An antibody Fv against a Cryobacterium DNA-binding protein

The starting design is an antibody Fv that sits on a DNA-binding protein from an unclassified Cryobacterium, using mainly its heavy-chain loops to cover a helix and a nearby loop.

Target: MRTYNGPRALTPAEVAEKTGFAAQTLANWRGLGKGPAFYKVGRLVRYDEVILDAWIAELRGGPTPKPHKNPTTPHN

Starting design: VH: EVQLVESGGGLVQPGGSLRLSCAASGFPLELMYIHWVRQAPGKGLEWVAATLAYLGDTTYADSVKGRFTISADTSKNTAYLQMNSLRAEDTAVYYCARAHPMFNNLLAYWGQGTLVTVSS VL: DIQMTQSPSSLSASVGDRVTITCRASQSIGDDLAWYQQKPGKAPKLLIYSASTLQSGVPSRFSGSRSGTDFTLTISSLQPEDFATYYCQQYNSGITFGQGTKVEIK

Co-folded model of the target and the binder:
Amino acid sequence: MRTYNGPRALTPAEVAEKTGFAAQTLANWRGLGKGPAFYKVGRLVRYDEVILDAWIAELRGGPTPKPHKNPTTPHN
Amino acid sequence: EVQLVESGGGLVQPGGSLRLSCAASGFPLELMYIHWVRQAPGKGLEWVAATLAYLGDTTYADSVKGRFTISADTSKNTAYLQMNSLRAEDTAVYYCARAHPMFNNLLAYWGQGTLVTVSS
Amino acid sequence: DIQMTQSPSSLSASVGDRVTITCRASQSIGDDLAWYQQKPGKAPKLLIYSASTLQSGVPSRFSGSRSGTDFTLTISSLQPEDFATYYCQQYNSGITFGQGTKVEIK
């Protein structure tokens, strides 16, 4: 059962759905320093949607979105 | 167009301090991995530090840990390298570079560099 | 740490020559190898990544290949603007550069 814990935190499965990359590809990339940046809450992998959207925009050559003013997950 | 412009280099005495700036345009700096790489005169390239400022993901080469601090100011779209306790072997051209979006450690875009000379 | 051993340290060549530069990793790095070109007084420029993928805007006379932990940069027909220093860089684990290969006018 998937639980959404904030508007900007995505699971690997949600990133796979959003980007079209397989979840196993994302997992392999995390171990190799490839793909979108991620963070961990305990053992759980999470992707910040702002970081992910910037990553997607850079891959497609579009304008990179500015960070939103109200982050929903702890970082920095 | 992605651009990076370093500044703040100069002549400094051993034991001194200097802060380098890397002003970015064409992308939000805090959302991309930013690296500092240095090159001593007539020598090869040496990685110094990296940050993904938005997530606070910061790393340093062993040769600079405890002496150098990387930071960013999102309002100015600028990264900084604070260099303390400088030594003669820190003399180099310092480049900032932005990673390729696909690969955190692949340095796709480079500034023109700023020279730091550490000499008595 | 992954060490990158680049050879030769320098070479002399004429316009039109085929030039080959090699880089060896001290352990497996898969295809996580980039080649950079640096001209005097300029920043390095990314030429090739993932061992054989040309960066956008790089002329097709540049190519890269891999055999195990050995990597090769080839310039099929050297042009006057290709006289520079070339660096390999691994990005499999951290960042390590080769020591560079200076390509000079014969």
């Amino acid at each position: 059962m998937r639980t959404y814990n904030g508007p900007r935190a995505l699971t690997p499965a949600e990133v796979a759905e959003k980007t079209g990359f397989a979840a196993q590809t994302l997992a392999n990339w995390r171990g190799l320093g490839k793909g979108p940046a991620f963070y961990k809450v305990g053992r759980l992998v999470r992707y910040d949607e702002v970081i992910l959207d910037a990553w997607i925009a850079e891959l497609r050559g579009g304008p990179t979105p500015k960070p939103h003013k109200n982050p929903t997950t702890p970082h920095n | 167009e992605v651009q990076l412009v370093e500044s703040g280099g100069g002549l400094v005495q051993p034991g001194g301090s200097l802060r380098l700036s890397c002003a970015a345009s064409g992308f939000p700096l805090e959302l991309m991995y930013i690296h500092w790489v240095r090159q001593a005169p007539g020598k090869g390239l040496e990685w110094v530090a990296a940050t993904l400022a938005y997530l606070g993901d910061t790393t340093y080469a062993d040769s600079v840990k405890g002496r150098f601090t990387i930071s960013a100011d999102t309002s100015k779209n600028t990264a900084y390298l604070q260099m303390n306790s400088l030594r003669a072997e820190d003399t180099a051209v310092y480049y900032c570079a932005r990673a390729h979006p696909m690969f955190n450690n692949l340095l796709a875009y480079w500034g023109q560099g700023t020279l730091v000379t550490v000499s008595s | 740490d992954i060490q990158m051993t680049q050879s030769p340290s320098s070479l002399s060549a004429s316009v039109g020559d085929r030039v080959t530069i090699t880089c060896r990793a001290s352990q497996s790095i898969g295809d996580d190898l980039a080649w950079y070109q640096q001209k005097p007084g300029k920043a390095p420029k990314l030429l090739i990544y993932s061992a054989s993928t040309l960066q956008s805007g790089v002329p097709s006379r540049f190519s890269g290949s891999r055999s195990g932990t050995d990597f090769t940069l080839t310039i099929s027909s050297l042009q006057p603007e290709d006289f520079a220093t070339y660096y390999c860089q691994q990005y499999n684990s951290g960042i390590t550069f080769g020591q560079g290969t200076k390509v000079e006018i014969k």

Residues are numbered sequentially along each chain, not by an antibody scheme. Heavy-chain Leu31 and Met32 in CDR-H1, with Leu52 and Tyr54 in CDR-H2, lie along the target helix that carries Val50, Ile51, Ala54, Trp55, Glu58 and Leu59. CDR-H3 reaches from the far end of that helix to the target's Gly33–Gly35 loop, where light-chain Asp32 pairs with target Lys34. The structures are all computed rather than measured, so every effect on binding is a prediction too. Each trial builds on the best design so far, the reference.

Trial 1. Heavy-chain p.Leu31Tyr replaces a leucine resting on target Val50, Ile51 and Ala54. If this change were made, binding would probably be compromised. The variant has no reliable placement on the target, so I can only suggest that this small hydrophobic patch suits leucine better than a long phenolic ring.

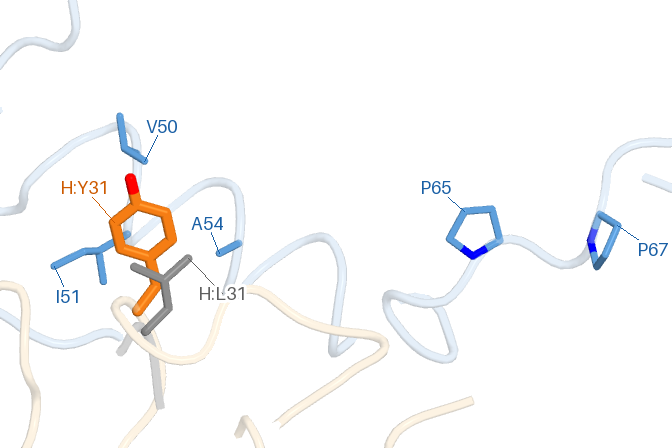
Heavy-chain p.Leu31Tyr near target Val50, Ile51 and Ala54, with the old side chain gray, the new one orange and target residues blue. Only one of the repeated predictions is pictured each time, with dashes for its possible hydrogen bonds; a bond that most other predictions lack is treated as absent in the text.

Trial 2. Heavy-chain p.Arg98Tyr exchanges the CDR-H3 arginine that forms a salt bridge with target Glu58. The change seems to hurt predicted binding. The modelled complex is too uncertain to read, but tyrosine cannot supply a positive charge, and losing the ion pair with nothing in return is a plausible cost.

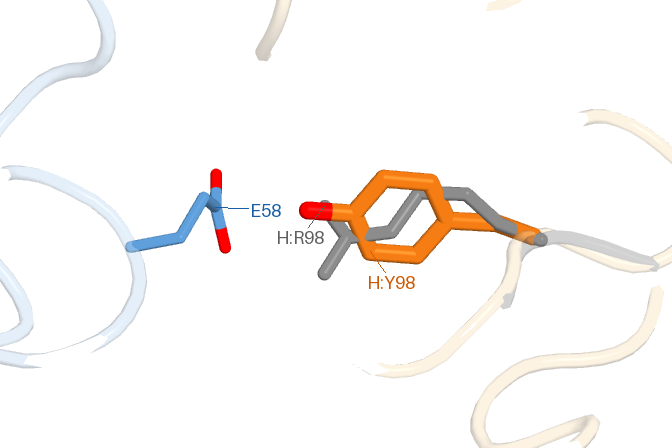
Heavy-chain p.Arg98Tyr beside target Glu58, overlaid on the earlier pose.

Trial 3. Heavy-chain p.Glu30Phe/p.Tyr54Asp/p.Leu55Arg spans CDR-H1 and CDR-H2. Glu30 has no regular partner, Tyr54 lies against target Asp48, Val50 and Ile51, and Leu55 grazes target Ala37, Phe38, Tyr39 and Ile51. The predicted call is reduced binding. No dependable arrangement emerges. An aspartate facing target Asp48 could be repelled, though the three changes cannot be separated.

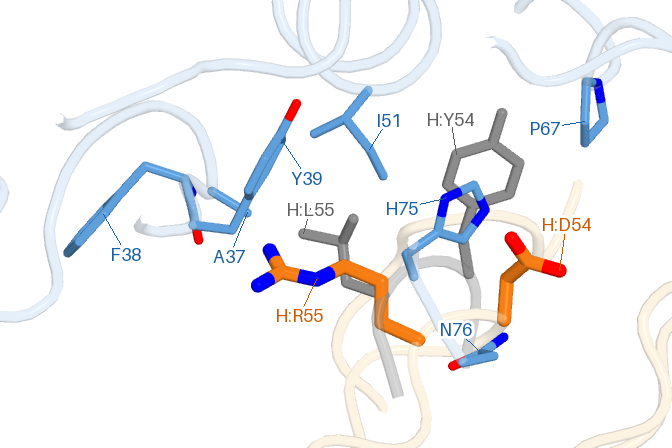
Heavy-chain p.Tyr54Asp/p.Leu55Arg overlaid on the earlier pose, with target Ala37, Phe38, Tyr39 and Ile51.

Trial 4. Heavy-chain p.Pro101Val alters a CDR-H3 proline that contacts target Glu58 and Leu59 while its backbone hydrogen-bonds to target Trp55. With valine here, binding would probably improve. The hydrogen bond and both contacts survive, and valine also packs against Trp55. Its branched side chain likely covers this hydrophobic stretch of helix more fully. This variant replaces the starting design as the reference.

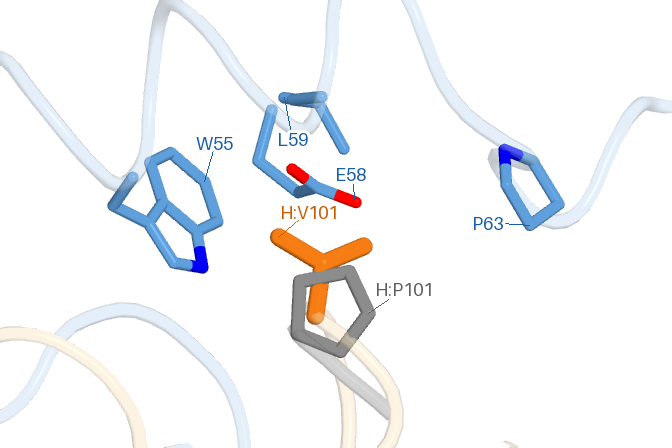
Heavy-chain p.Pro101Val with target Trp55, Glu58 and Leu59, the old binder overlaid on the new pose.

Trial 5. Heavy-chain p.His100Phe changes the preceding residue, which has no lasting contact with the target. In the prediction, this appears to hurt. Phenylalanine finds no partner either, and the Fv shifts on the target. Direct contacts do not explain the loss; histidine may help shape the loop.

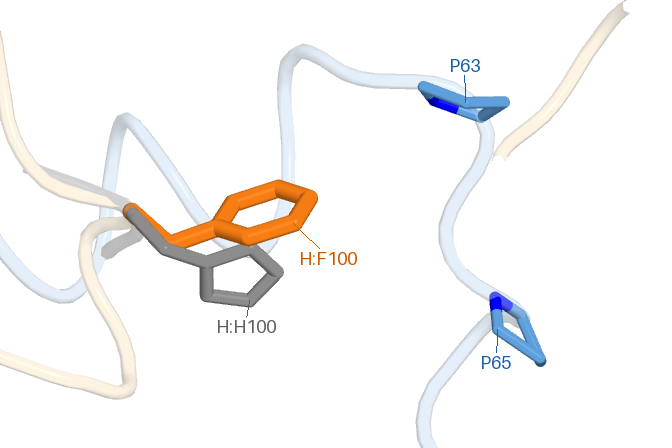
Heavy-chain p.His100Phe with target Pro63 and Pro65.

Trial 6. Heavy-chain p.Tyr54Arg replaces the ring lying across target Asp48, Val50 and Ile51. The prediction is greatly enhanced binding. Arginine keeps those contacts, reaches target Pro7 and forms a salt bridge with Asp48. It seems well matched to a hydrophobic patch with an acidic rim, since its methylenes can pack while its guanidinium meets the carboxylate. Arg54 joins Val101 in the reference.

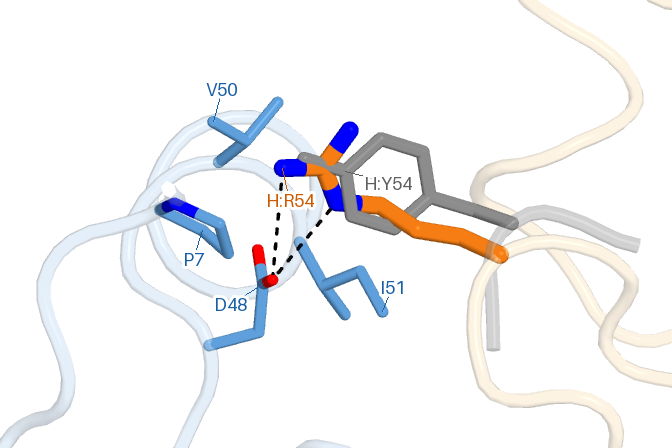
Heavy-chain p.Tyr54Arg among target Pro7, Asp48, Val50 and Ile51.

Trial 7. Heavy-chain p.Leu55Phe/p.Arg98Asn changes a leucine that now sits on target Tyr39 and Ile51, along with the arginine paired with target Glu58. If both changes were made, binding would probably be severely compromised. The Fv cannot be placed with confidence. Asparagine gives up the charge and phenylalanine may crowd the leucine's site; either or both could be responsible.

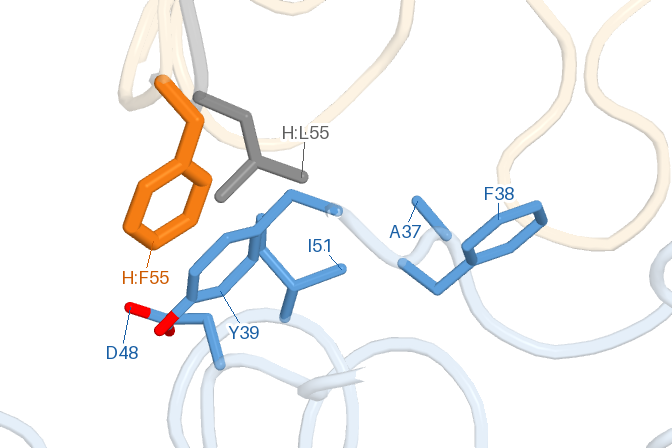
Heavy-chain p.Leu55Phe with target Ala37, Phe38, Tyr39, Asp48 and Ile51.

Trial 8. Heavy-chain p.Pro28Thr in CDR-H1 comes with light-chain p.Asn92Arg in CDR-L3. Neither original residue consistently touches the target. The pair seems to help modelled binding. Thr28 stays out of contact, while Arg92 lies against target Leu32, presumably using its long aliphatic stem. That added packing is the visible explanation, but an indirect effect of removing the proline remains possible. Both changes are carried forward.

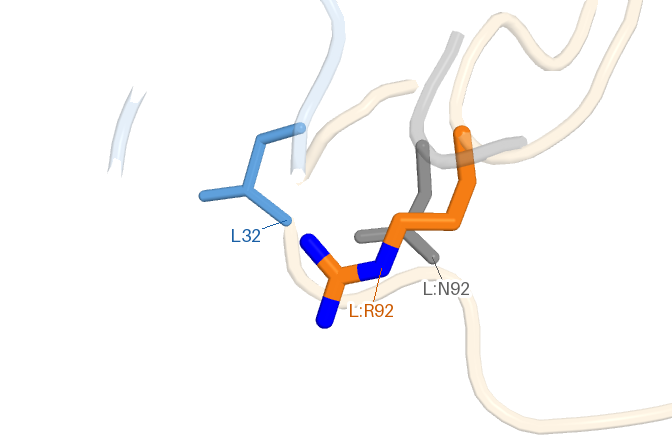
Light-chain p.Asn92Arg beside target Leu32.

Trial 9. Heavy-chain p.Arg98His/p.Val101Trp/p.Phe103Trp reworks CDR-H3, where Arg98 pairs with target Glu58, Val101 covers target Trp55, Glu58 and Leu59, and Phe103 leans on target Lys34. The predicted call is little change in binding. The tryptophans keep their predecessors' contacts, but the salt bridge goes and the Fv moves, separating heavy-chain Leu31 from target Ala54 and heavy-chain Met102 from target Leu59. The larger rings may offset these losses, so the bridge is apparently dispensable in some settings. The reference stands.

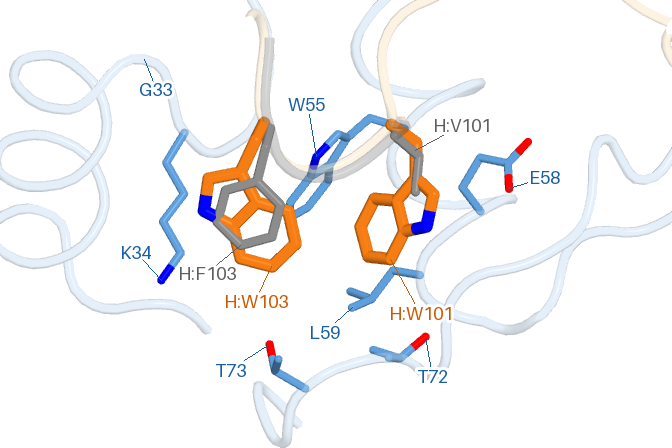
Heavy-chain p.Val101Trp/p.Phe103Trp with target Lys34, Trp55, Glu58 and Leu59, the old binder overlaid on the new pose.

Trial 10. Heavy-chain p.Leu52Ile moves the branch point of a side chain touching target Ile51. With this swap, binding would probably be much the same. Isoleucine still meets Ile51, and heavy-chain Tyr33 picks up target Ala37 without evident benefit. Either aliphatic isomer seems adequate, and the reference keeps leucine.

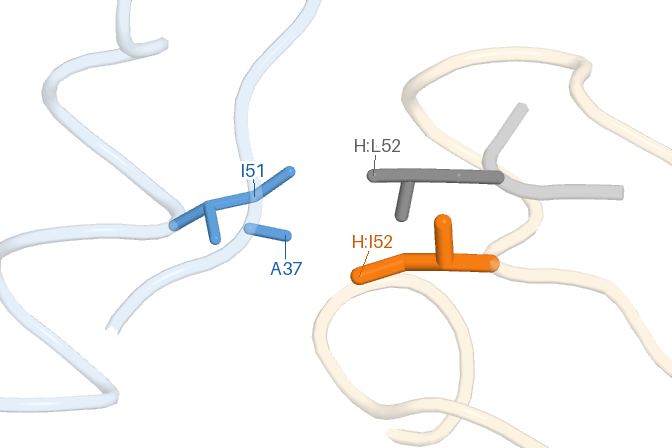
Heavy-chain p.Leu52Ile with target Ala37 and Ile51.

Trial 11. Heavy-chain p.Asn104Thr accompanies light-chain p.Arg92Trp. Asn104 rests on target Gly33 and shares a main-chain hydrogen bond with it, while Arg92 contacts target Leu32. Together the changes seem to hurt predicted binding. Thr104 keeps that bond and trades its packing for another hydrogen bond to the Gly33 backbone; Trp92 still meets Leu32. Packing may matter more here than extra polar bonding, or the tryptophan may be the poorer fit.

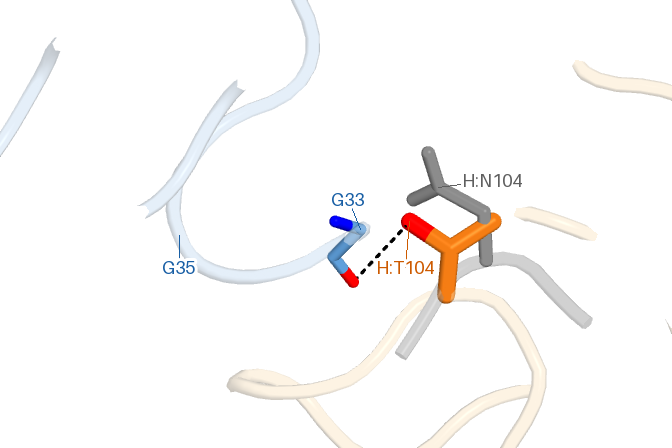
Heavy-chain p.Asn104Thr beside target Gly33 and Gly35.

Trial 12. Heavy-chain p.Leu52Lys/p.Met102Ser replaces the leucine on target Ile51 and a methionine that nestles among target Trp29, Trp55 and Leu59, its backbone hydrogen-bonded to that of target Gly35. The prediction is sharply reduced binding. There is no trustworthy complex to inspect. Serine is probably too short to fill the methionine's place, and lysine brings a charge to a nonpolar contact, so both are suspects.

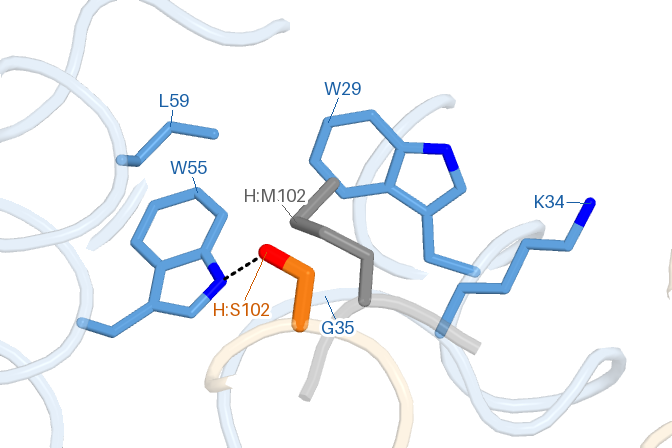
Heavy-chain p.Met102Ser with target Trp29, Lys34, Gly35, Trp55 and Leu59.

Trial 13. Heavy-chain p.Leu31Tyr/p.Arg54Lys involves a leucine currently on target Val50 and Ala54, and the arginine that bridges to target Asp48, contacts Pro7, Val50 and Ile51, and lies near the like charge of target Arg2. Were these changes made, binding would probably weaken. Tyr31 is accommodated on target Val50, Ile51 and Ala54. Lys54 keeps the salt bridge but loses Pro7, and heavy-chain Leu52 comes off Ile51. Arginine may therefore offer more than charge, although Tyr31 was unfavorable alone and could account for the result.

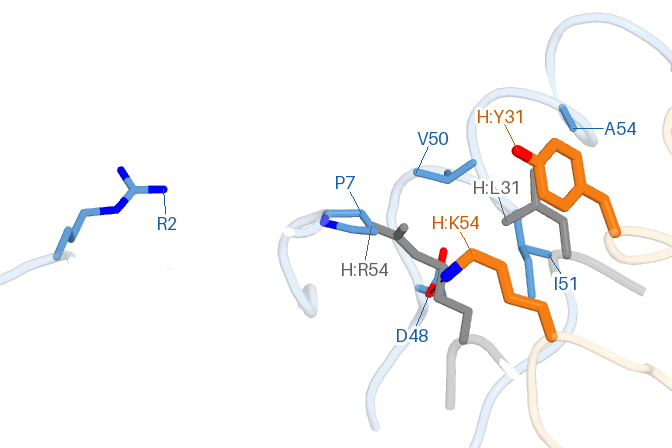
Heavy-chain p.Leu31Tyr/p.Arg54Lys with target Arg2, Pro7, Asp48, Val50, Ile51 and Ala54.

Trial 14. Heavy-chain p.Tyr109His changes a residue at the base of CDR-H3 that only brushes target Glu58. It seems to do essentially nothing to computed binding. Histidine makes no persistent contact and the Fv shifts, which suggests that the tyrosine's glancing touch contributes little. The change is not retained.

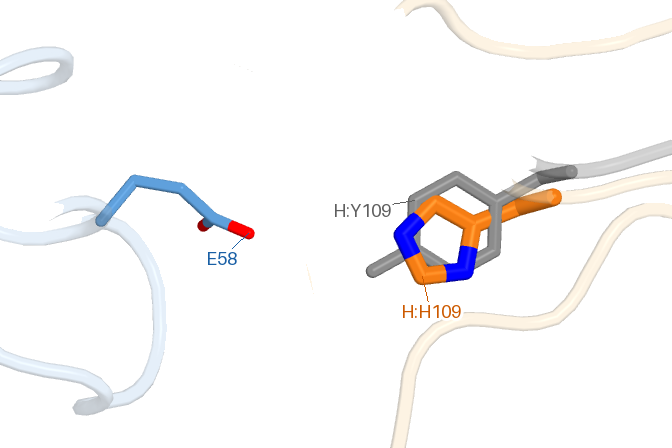
Heavy-chain p.Tyr109His with target Glu58.

Trial 15. Heavy-chain p.Leu52Phe/p.Leu55Thr replaces the two CDR-H2 leucines on target Ile51, the second of which also meets target Tyr39. The predicted call is a large drop in binding. How this variant would sit is unclear. A bulkier ring at one position and a shorter, polar side chain at the other plausibly spoil the fit around Ile51, but I cannot apportion the effect.

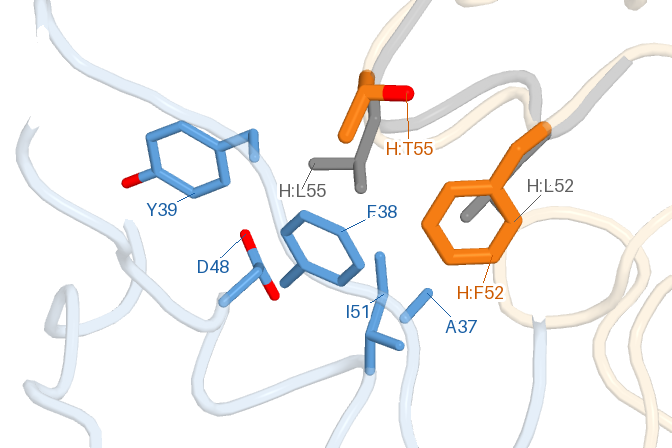
Heavy-chain p.Leu52Phe/p.Leu55Thr overlaid on the earlier pose, with target Ala37, Tyr39, Asp48 and Ile51.

Trial 16. Heavy-chain p.Leu31Trp/p.Arg54Ser/p.Leu55Arg changes, respectively, the contact with target Val50 and Ala54, the salt bridge and packing around target Asp48, and the contact with target Tyr39 and Ile51. With all three in place, binding would probably be badly compromised. The modelled placement is unreliable. Serine cannot form the ion pair, and extra bulk and charge on the neighboring hydrophobic surface likely compound that loss.

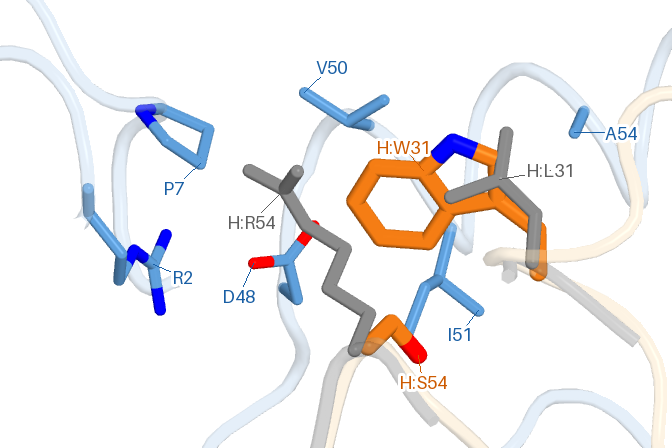
Heavy-chain p.Leu31Trp/p.Arg54Ser overlaid on the earlier pose, with target Pro7, Asp48, Val50, Ile51 and Ala54.

Trial 17. Heavy-chain p.Met32Trp/p.Asn104Leu/p.Asn105Arg spans CDR-H1 and CDR-H3. Met32, initially on target Ala54 and Glu58, has no stable partner in the reference, nor does Asn105; Asn104 holds target Gly33. The combination seems to help predicted binding. Trp32 lies across target Ala54, Trp55 and Glu58. Leu104 keeps the backbone bond and packing at Gly33 and extends to target Ala37, while Arg105 just skims target Leu32 and Gly33. Broader nonpolar coverage is the likely gain, though no single change can be credited. All three enter the reference.

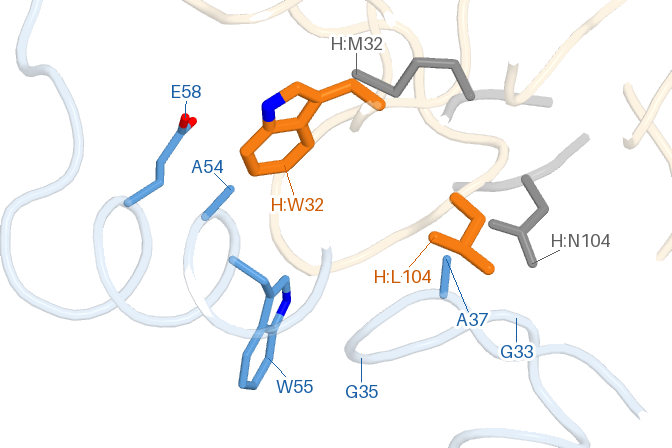
Heavy-chain p.Met32Trp/p.Asn104Leu with target Gly33, Ala37, Ala54, Trp55 and Glu58.

Trial 18. Heavy-chain p.Arg98Tyr/p.Arg105Lys/p.Tyr109Asp replaces the salt-bridge partner of target Glu58, the arginine skimming target Leu32 and Gly33, and the tyrosine brushing Glu58. The prediction is reduced binding. Tyr98 scarcely reaches Glu58, and Lys105 and Asp109 have no steady partners. The Fv shifts: heavy-chain Met102 gains packing on target Gly35, but heavy-chain Trp32 and Leu104 lose target Trp55 and Ala37, respectively. Removing a positive charge and adding a negative one near Glu58 may drive the loss.

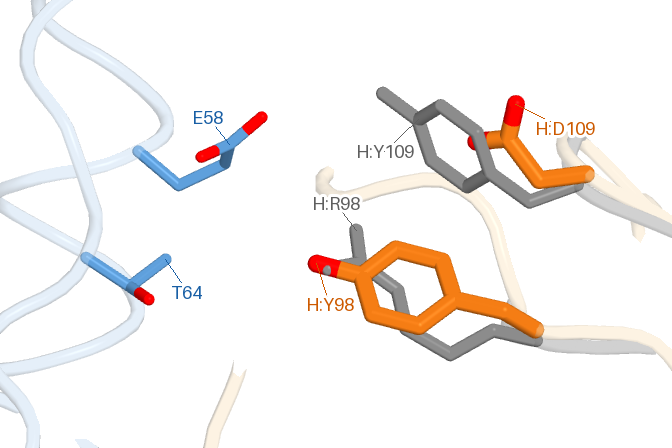
Heavy-chain p.Arg98Tyr/p.Tyr109Asp with target Glu58 and Thr64, the old binder overlaid on the new pose.

The best design overall is the one from trial 17, which has a confidently modelled interface and is predicted to bind far better than the start. It carries heavy-chain p.Pro28Thr/p.Met32Trp/p.Tyr54Arg/p.Pro101Val/p.Asn104Leu/p.Asn105Arg and light-chain p.Asn92Arg.

Final design: VH: EVQLVESGGGLVQPGGSLRLSCAASGFTLELWYIHWVRQAPGKGLEWVAATLARLGDTTYADSVKGRFTISADTSKNTAYLQMNSLRAEDTAVYYCARAHVMFLRLLAYWGQGTLVTVSS VL: DIQMTQSPSSLSASVGDRVTITCRASQSIGDDLAWYQQKPGKAPKLLIYSASTLQSGVPSRFSGSRSGTDFTLTISSLQPEDFATYYCQQYRSGITFGQGTKVEIK

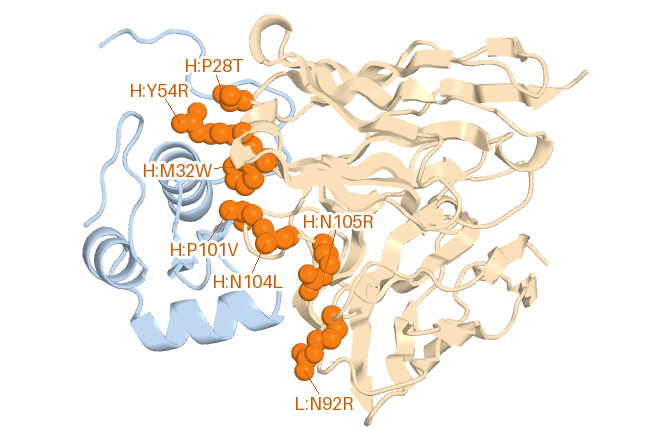
The whole final complex, with the target pale blue, the binder pale orange and side chains that differ from the start as orange spheres.

For this target, the predictions favor covering the hydrophobic face of the helix while meeting the acidic residue at each end with a positive charge. The clearest preference is heavy-chain Arg54, which both packs and pairs with target Asp48. Heavy-chain Arg98 answers target Glu58, and its removal is tolerated only alongside tryptophans at heavy-chain 101 and 103. Between the charges, the favored heavy-chain residues are aliphatic: leucine at 31 and 55 and leucine or isoleucine at 52 around target Ile51, with Val101 and Met102 against target Trp55 and Leu59.

The favored design also keeps backbone hydrogen bonds from heavy-chain 102 and 104 to target Gly35 and Gly33, and an aromatic residue at heavy-chain 103 against target Lys34. Heavy-chain Trp32 and Leu104 and light-chain Arg92 widen the packing, although their support comes only from combined changes. The predictions argue against tyrosine at heavy-chain 31 or 98 and phenylalanine at 100. Less directly, they disfavor an acidic or small residue at heavy-chain 54, charged, polar or aromatic replacements for the CDR-H2 leucines, and a short polar side chain in place of heavy-chain Met102.